Researcher: How does this 70-residue minibinder sit on its target, the damage-inducible protein DinB from Sphingobacteriaceae?

Target: MQSFRDKLDDLLNYTFIADKRIISVFESMTSPIPQAEALFSHVLNSQHIWVKRMQYEPQEYERFQHHSVSNFRQIQAENASLLRYCLDTYPLETRVSYANSQGEEFTDAVGDILFHVINHSTYHRAQIASIFRKGGYQPPVTDYIFMKREGLL

Starting binder: QNFDFDGNKDDASLFRYAVYAFPKGDPEAAYEFARLLLGDDDEGNSADDPAVQARIEKIIAAYEKQQAQQ

Co-folded model of the target and the binder:
């Protein structure tokens, strides 16, 4: 039987692979799409901010900070490494206290935070895929079950 | 002033990004851009909320003022 921690590890790995496939499309572009860059920058910033919240460290990126395409792969790799560390290190029931960008205070379990990171990336990847199509680029296949069936995870 | 955003770092970042992404003056595209990011966030904002719309309008007014000064 797969534990909740094991399932989160599976879904984080899926998320990192799917996000890297998005990066590959950005890297292939001859005509940049700034709206898609902004959305993916936000995905990377959100991952970073959640890591910093779990570590009780100050964030280094603003929520809507722009990152150039040439930095996407490095930031993704840093986020992936730190998210895996958080999963491996913290009990999933650990309560994290933080403030949002408006100063409102919340407390959430590490397990819910990690699930949110997965869900948030998936949500915005769908928006990015739509923007890629409108811009004439074929979005990558990132459907979880399809990728698992094809041995891409 | 329009560029102050009452110290709101998110709104200031979205303004700077609109200027970066739409340097040739495209307020309708810049509006949709800000709406996509701000109205679809994990802090409970909605693009249909009048308070969120007012924030976006303030960002776009600053963007238009910036473009007019170039």
């Amino acid at each position: 039987m797969q534990s909740f921690r094991d399932k989160l590890d599976d879904l984080l790995n899926y998320t990192f692979i799917a996000d890297k496939r998005i990066i590959s499309v950005f890297e292939s572009m001859t005509s940049p799409i700034p709206q898609a860059e902004a959305l993916f920058s936000h995905v990377l910033n959100s991952q970073h901010i959640w890591v910093k919240r779990m570590q009780y460290e100050p964030q280094e990126y603003e929520r809507f900070q722009h990152h150039s395409v040439s930095n996407f792969r490095q930031i993704q790799a840093e986020n992936a490494s730190l998210l895996r560390y958080c999963l491996d290190t913290y009990p999933l029931e650990t309560r994290v206290s933080y403030a949002n960008s408006q100063g409102e205070e919340f407390t959430d379990a590490v397990g819910d935070i990690l699930f949110h990171v997965i869900n948030h990336s998936t949500y915005h990847r769908a928006q990015i895929a739509s923007i890629f199509r409108k811009g004439g680029y074929q979005p990558p296949v990132t459907d979880y079950i399809f990728m698992k069936r094809e041995g891409l995870l | 002033q329009n560029f102050d955003f009452d110290g709101n770092k998110d709104d200031a970042s979205l303004f700077r990004y609109a200027v970066y992404a739409f340097p040739k003056g495209d307020p309708e595209a810049a509006y949709e851009f800000a709406r996509l990011l701000l109205g679809d966030d994990d802090e409970g904002n909605s693009a249909d909320d009048p308070a969120v719309q007012a924030r976006i309008e303030k960002i776009i007014a600053a963007y238009e003022k910036q473009q007019a000064q170039q």

Modeller: Its first two helices cover target A38, L39 and F64, while the acidic loop after them pairs with target R63. Every structure and effect here is a prediction, with no binding measurements behind it. Each mutant is compared with the template, the best design so far.

Researcher: What about D to V at position 10? Binder D10 forms a salt bridge with target R63, hydrogen-bonds to S101 and touches F64.

Modeller: The mutant ranks far worse and has no reliable pose. Valine can make neither polar contact, which probably explains the loss.

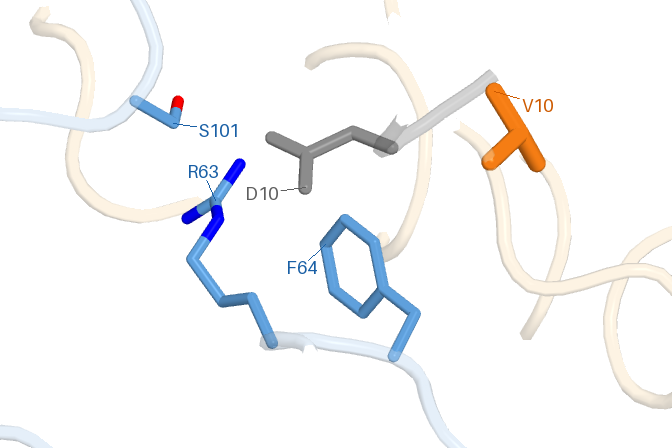
D to V at position 10, overlaid on the template's pose by target R63, F64 and S101, with the old side chain gray, the new orange and target residues blue. Dashes in these pictures mark polar contacts in a single prediction; the text follows the consensus of the predictions, so the two can differ.

Researcher: And Y to L at position 17? The tyrosine rests on target A38 and H66, bonding to the A38 backbone.

Modeller: That is superior by the score and becomes the template. Leucine gives up the hydrogen bond but keeps both neighbours and adds target F64, suggesting that nonpolar fit matters more here.

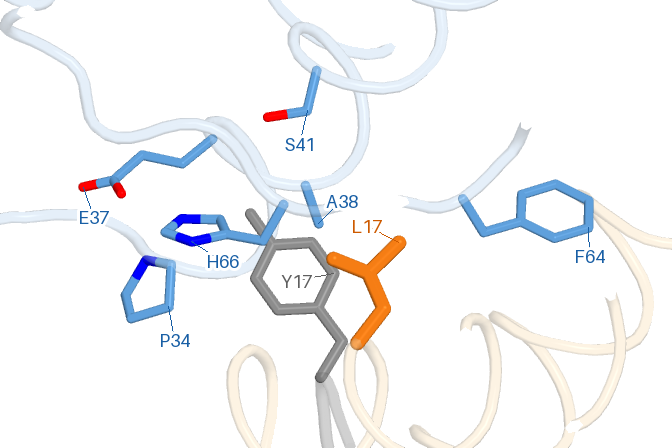
Y to L at position 17, with target P34, E37, A38, S41, F64 and H66.

Researcher: What of D to A at position 42 with R to E at position 55? Binder D42 engages target W50, R63 and H116, while binder R55 grazes target Q102.

Modeller: Together they are predicted to be strongly deleterious, leaving the placement uncertain. Losing the aspartate's salt bridge and hydrogen bond is a plausible cause, but either swap could contribute.

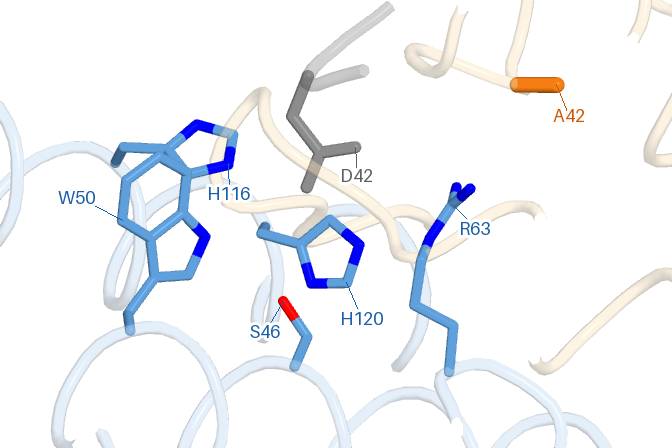
D to A at position 42, overlaid on the template's pose by target S46, W50, R63, H116 and H120.

Researcher: And L to I at position 37 with E to R at position 43? The leucine meets target L39, H42 and F64, and the glutamate target R53, R63, N100 and S101.

Modeller: This mutant is far inferior by the score. Isoleucine keeps the same partners, while arginine turns to target Q102 and E104. Repulsion from the target's arginines may be responsible, though the swaps aren't separated.

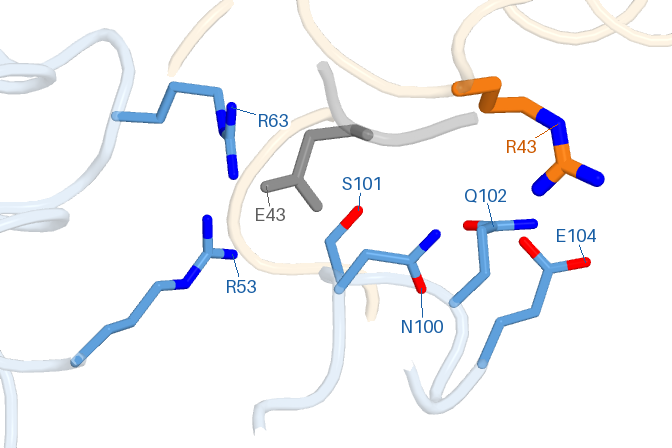
E to R at position 43, with target R53, R63, N100, S101, Q102 and E104.

Researcher: How about Y to H at position 20 with N to D at position 45? The tyrosine touches target P34 and H66 and bonds to E37; the asparagine brushes target R63.

Modeller: The pair ranks better, so both enter the template. Histidine hydrogen-bonds to target H66 as well as E37, while aspartate sits near the like-charged target E104. The added bond looks the likelier benefit, but neither swap can be credited alone.

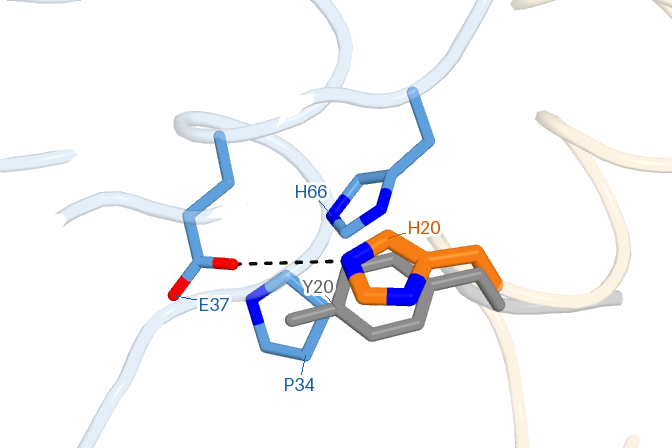
Y to H at position 20, with target P34, E37 and H66.

Researcher: What about S to P at position 13 with A to L at position 21? The serine lies against target F64, the alanine against target Q35.

Modeller: They are predicted to destabilize the complex greatly, and no dependable pose emerges. Proline may disrupt the first helix, or leucine may crowd the interface.

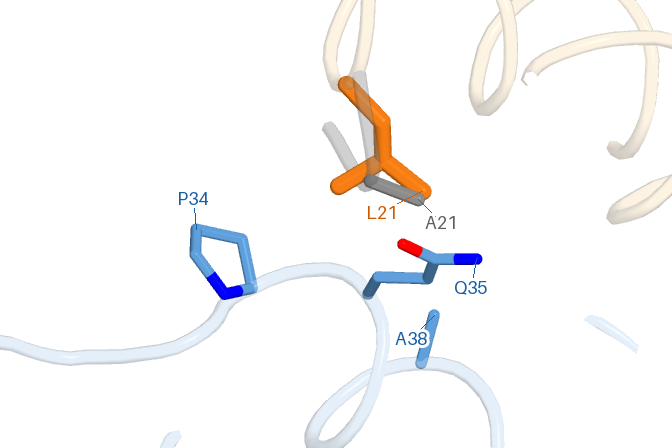
A to L at position 21, with target P34, Q35 and A38.

Researcher: And D to S at position 40 with R to Y at position 55? The aspartate skims target Y123, and the arginine hydrogen-bonds to target Q102.

Modeller: The mutant ranks much worse, with its docking unresolved. Losing the arginine's bond or altering the loop might matter, but the contacts don't settle it.

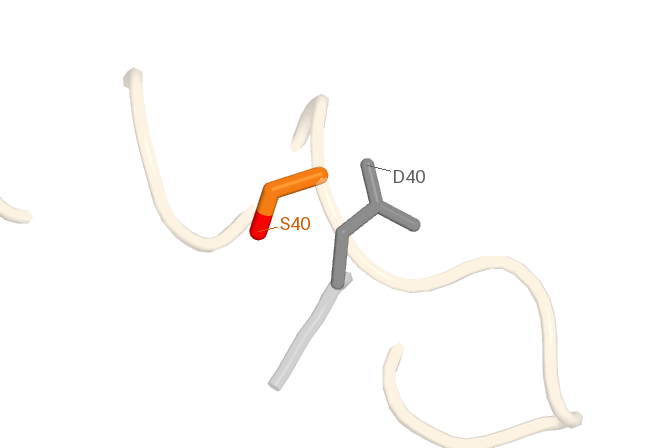
D to S at position 40, overlaid on the template's pose, with no target residue near enough to draw.

Researcher: What of L to E at position 38 with D to E at position 40? The old residues only just reach target F64 and Y123, respectively.

Modeller: By the score, that is far inferior. Binder E38 gains a salt bridge to target R63, and binder E40 rests on target Y123, but binder L37 loses its backbone bond to target R63. The new pairing may displace a better arrangement.

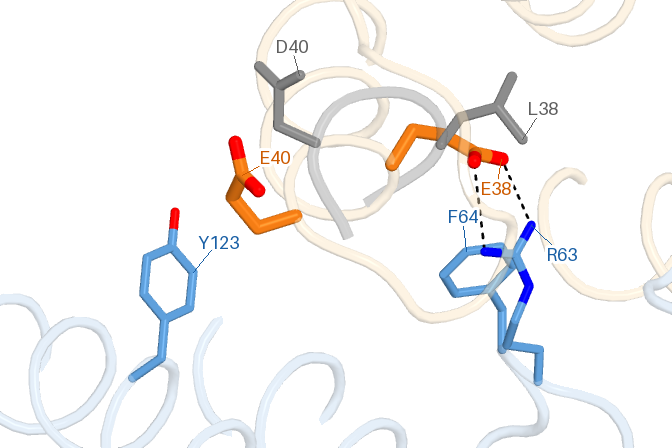
L to E at position 38 and D to E at position 40, with target R63, F64 and Y123.

Researcher: And S to F at position 13, where serine touches target F64?

Modeller: It is predicted to be neutral, so the template keeps serine. The ring reaches target E62, F64 and Q65, but binder D41 loses its salt bridge to target R63. Gains and losses may cancel.

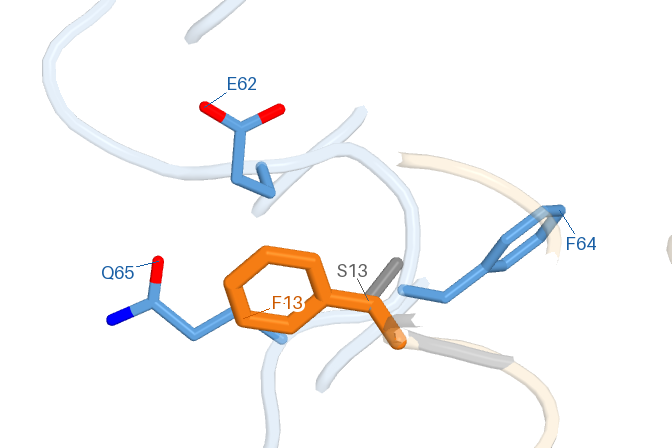
S to F at position 13, with target E62, F64 and Q65.

Researcher: How about L to N at position 36? The leucine leans on target Y123 and Q127.

Modeller: This swap is predicted to be beneficial and joins the template. Asparagine hydrogen-bonds to both residues, and binder N8 gains a bond to target Q102. An amide probably suits those polar side chains better than leucine does.

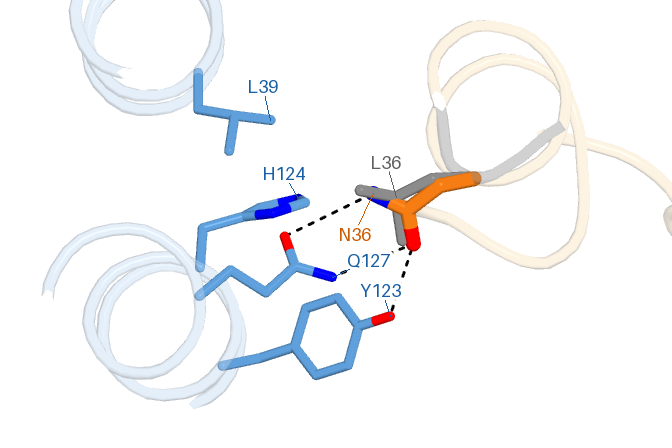
L to N at position 36, with target L39, Y123, H124 and Q127.

Researcher: And E to F at position 43? The glutamate pairs with target R53, touches R63 and N100, and bonds to the S101 backbone.

Modeller: It ranks worse. The ring lies against target I49, R53, R63 and N100, but that packing apparently cannot replace the salt bridge and the bond to S101.

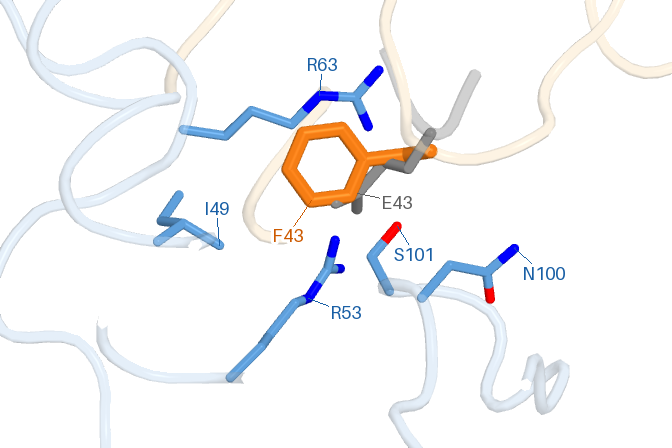
E to F at position 43, with target I49, R53, R63, N100 and S101.

Researcher: What about D to N at position 42? The aspartate now hydrogen-bonds to target S46, W50 and H116 and touches H120.

Modeller: The mutant is inferior by the score. Asparagine merely rests on target W50, and neighbouring binder D41 loses bonds to target R63 and H124. With size nearly unchanged, the carboxylate itself seems important.

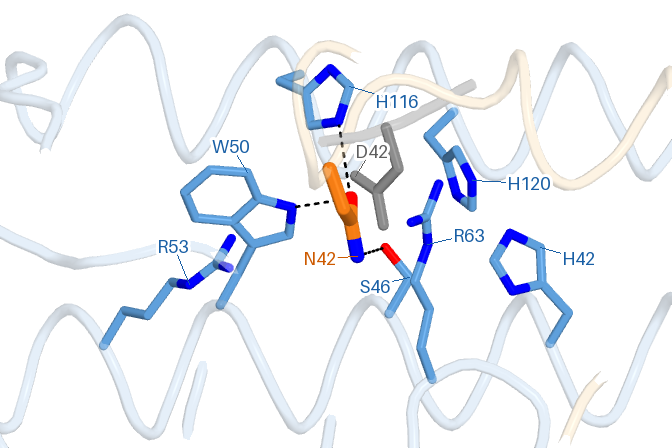
D to N at position 42, with target residues including S46, W50, H116 and H120.

Researcher: And S to I at position 13, again replacing the serine beside target F64?

Modeller: That is predicted to be deleterious. Isoleucine adds contact with target E62, but binder L17 loses target H66, and binder H20 its bond to target E37. Branching near the backbone may nudge the helix.

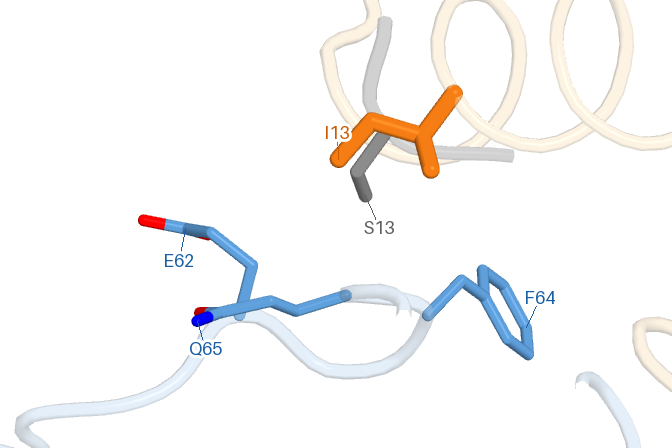
S to I at position 13, with target E62, F64 and Q65.

Researcher: What of S to K at position 13, at that same contact with target F64?

Modeller: Lysine ranks far worse. It still touches F64, while binder N8 and K9 lose target Q102 and E62, respectively. Size alone seems an unlikely cause, since phenylalanine is tolerated, and the contacts don't explain so large a drop.

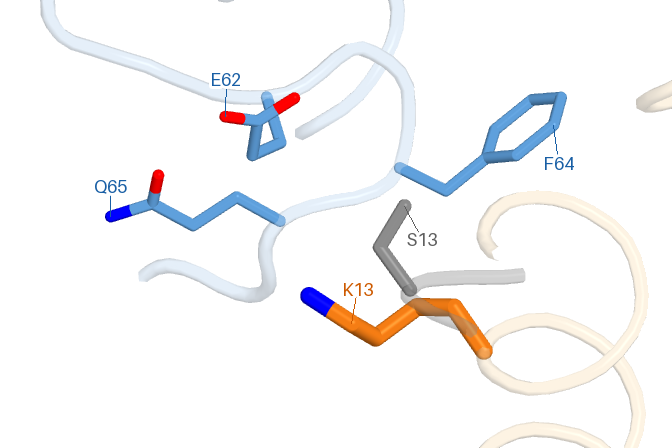
S to K at position 13, with target E62, F64 and Q65.

Researcher: And D to R at position 42, replacing the aspartate bonded to target S46, W50 and H116?

Modeller: It is predicted to destabilize the complex severely. Arginine finds no lasting partner, and binder N36 loses its bonds to target Y123 and Q127. A long cation presumably cannot fit a site suited to a short acid.

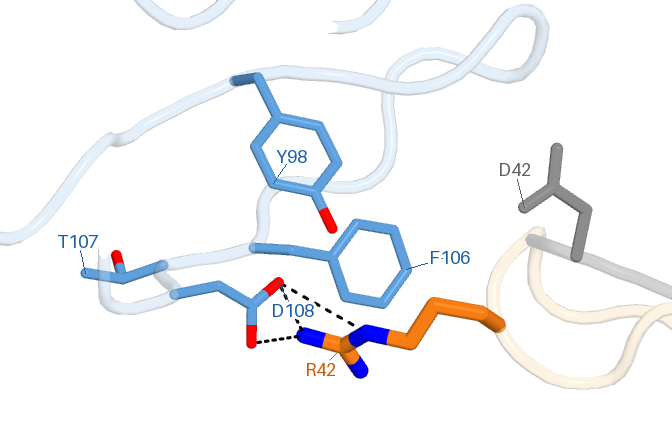
D to R at position 42, with the old binder overlaid on the new pose by target Y98, F106, T107 and D108.

Researcher: How about L to E at position 37? The leucine nestles against target L39, H42 and F64, and its backbone bonds to target R63.

Modeller: The mutant is much inferior by the score and cannot be placed with confidence. Burying a charge in that largely nonpolar patch is probably costly.

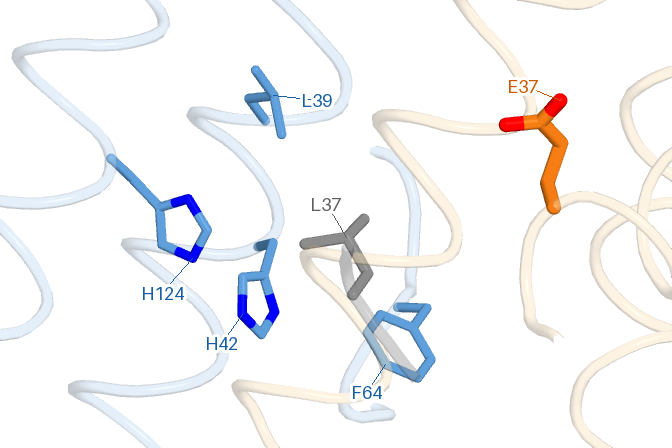
L to E at position 37, overlaid on the template's pose by target L39, H42, F64 and H124.

Researcher: Which design is best overall?

Modeller: The template carrying Y to L at position 17, Y to H at position 20, L to N at position 36 and N to D at position 45. It ranks far better than the start, and its interface is confidently predicted.

Its sequence: QNFDFDGNKDDASLFRLAVHAFPKGDPEAAYEFARNLLGDDDEGDSADDPAVQARIEKIIAAYEKQQAQQ

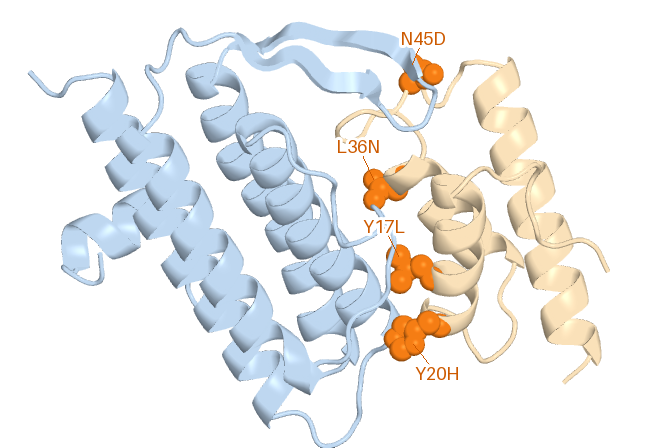
The final complex, with the target pale blue, the binder pale orange and side chains that differ from the start as orange spheres.

Researcher: So what does this target want from a binder?

Modeller: The predictions favor nonpolar side chains at binder positions 14, 17, 33 and 37, covering target A38, L39 and F64. They also favor acids: binder D10 and D41 by target R63, binder E43 by target R53, and binder D42 among target S46, W50 and H116. At the edges they favor hydrogen bonding, with binder N36 facing target Y123 and Q127 and, less certainly, binder H20 facing target E37 and H66.

They argue against removing or reversing the charge at binder positions 10, 42 and 43, or introducing one at 37. At binder position 13, serine or phenylalanine is preferred to isoleucine or lysine. Extra packing seems a poor trade when it costs existing polar contacts.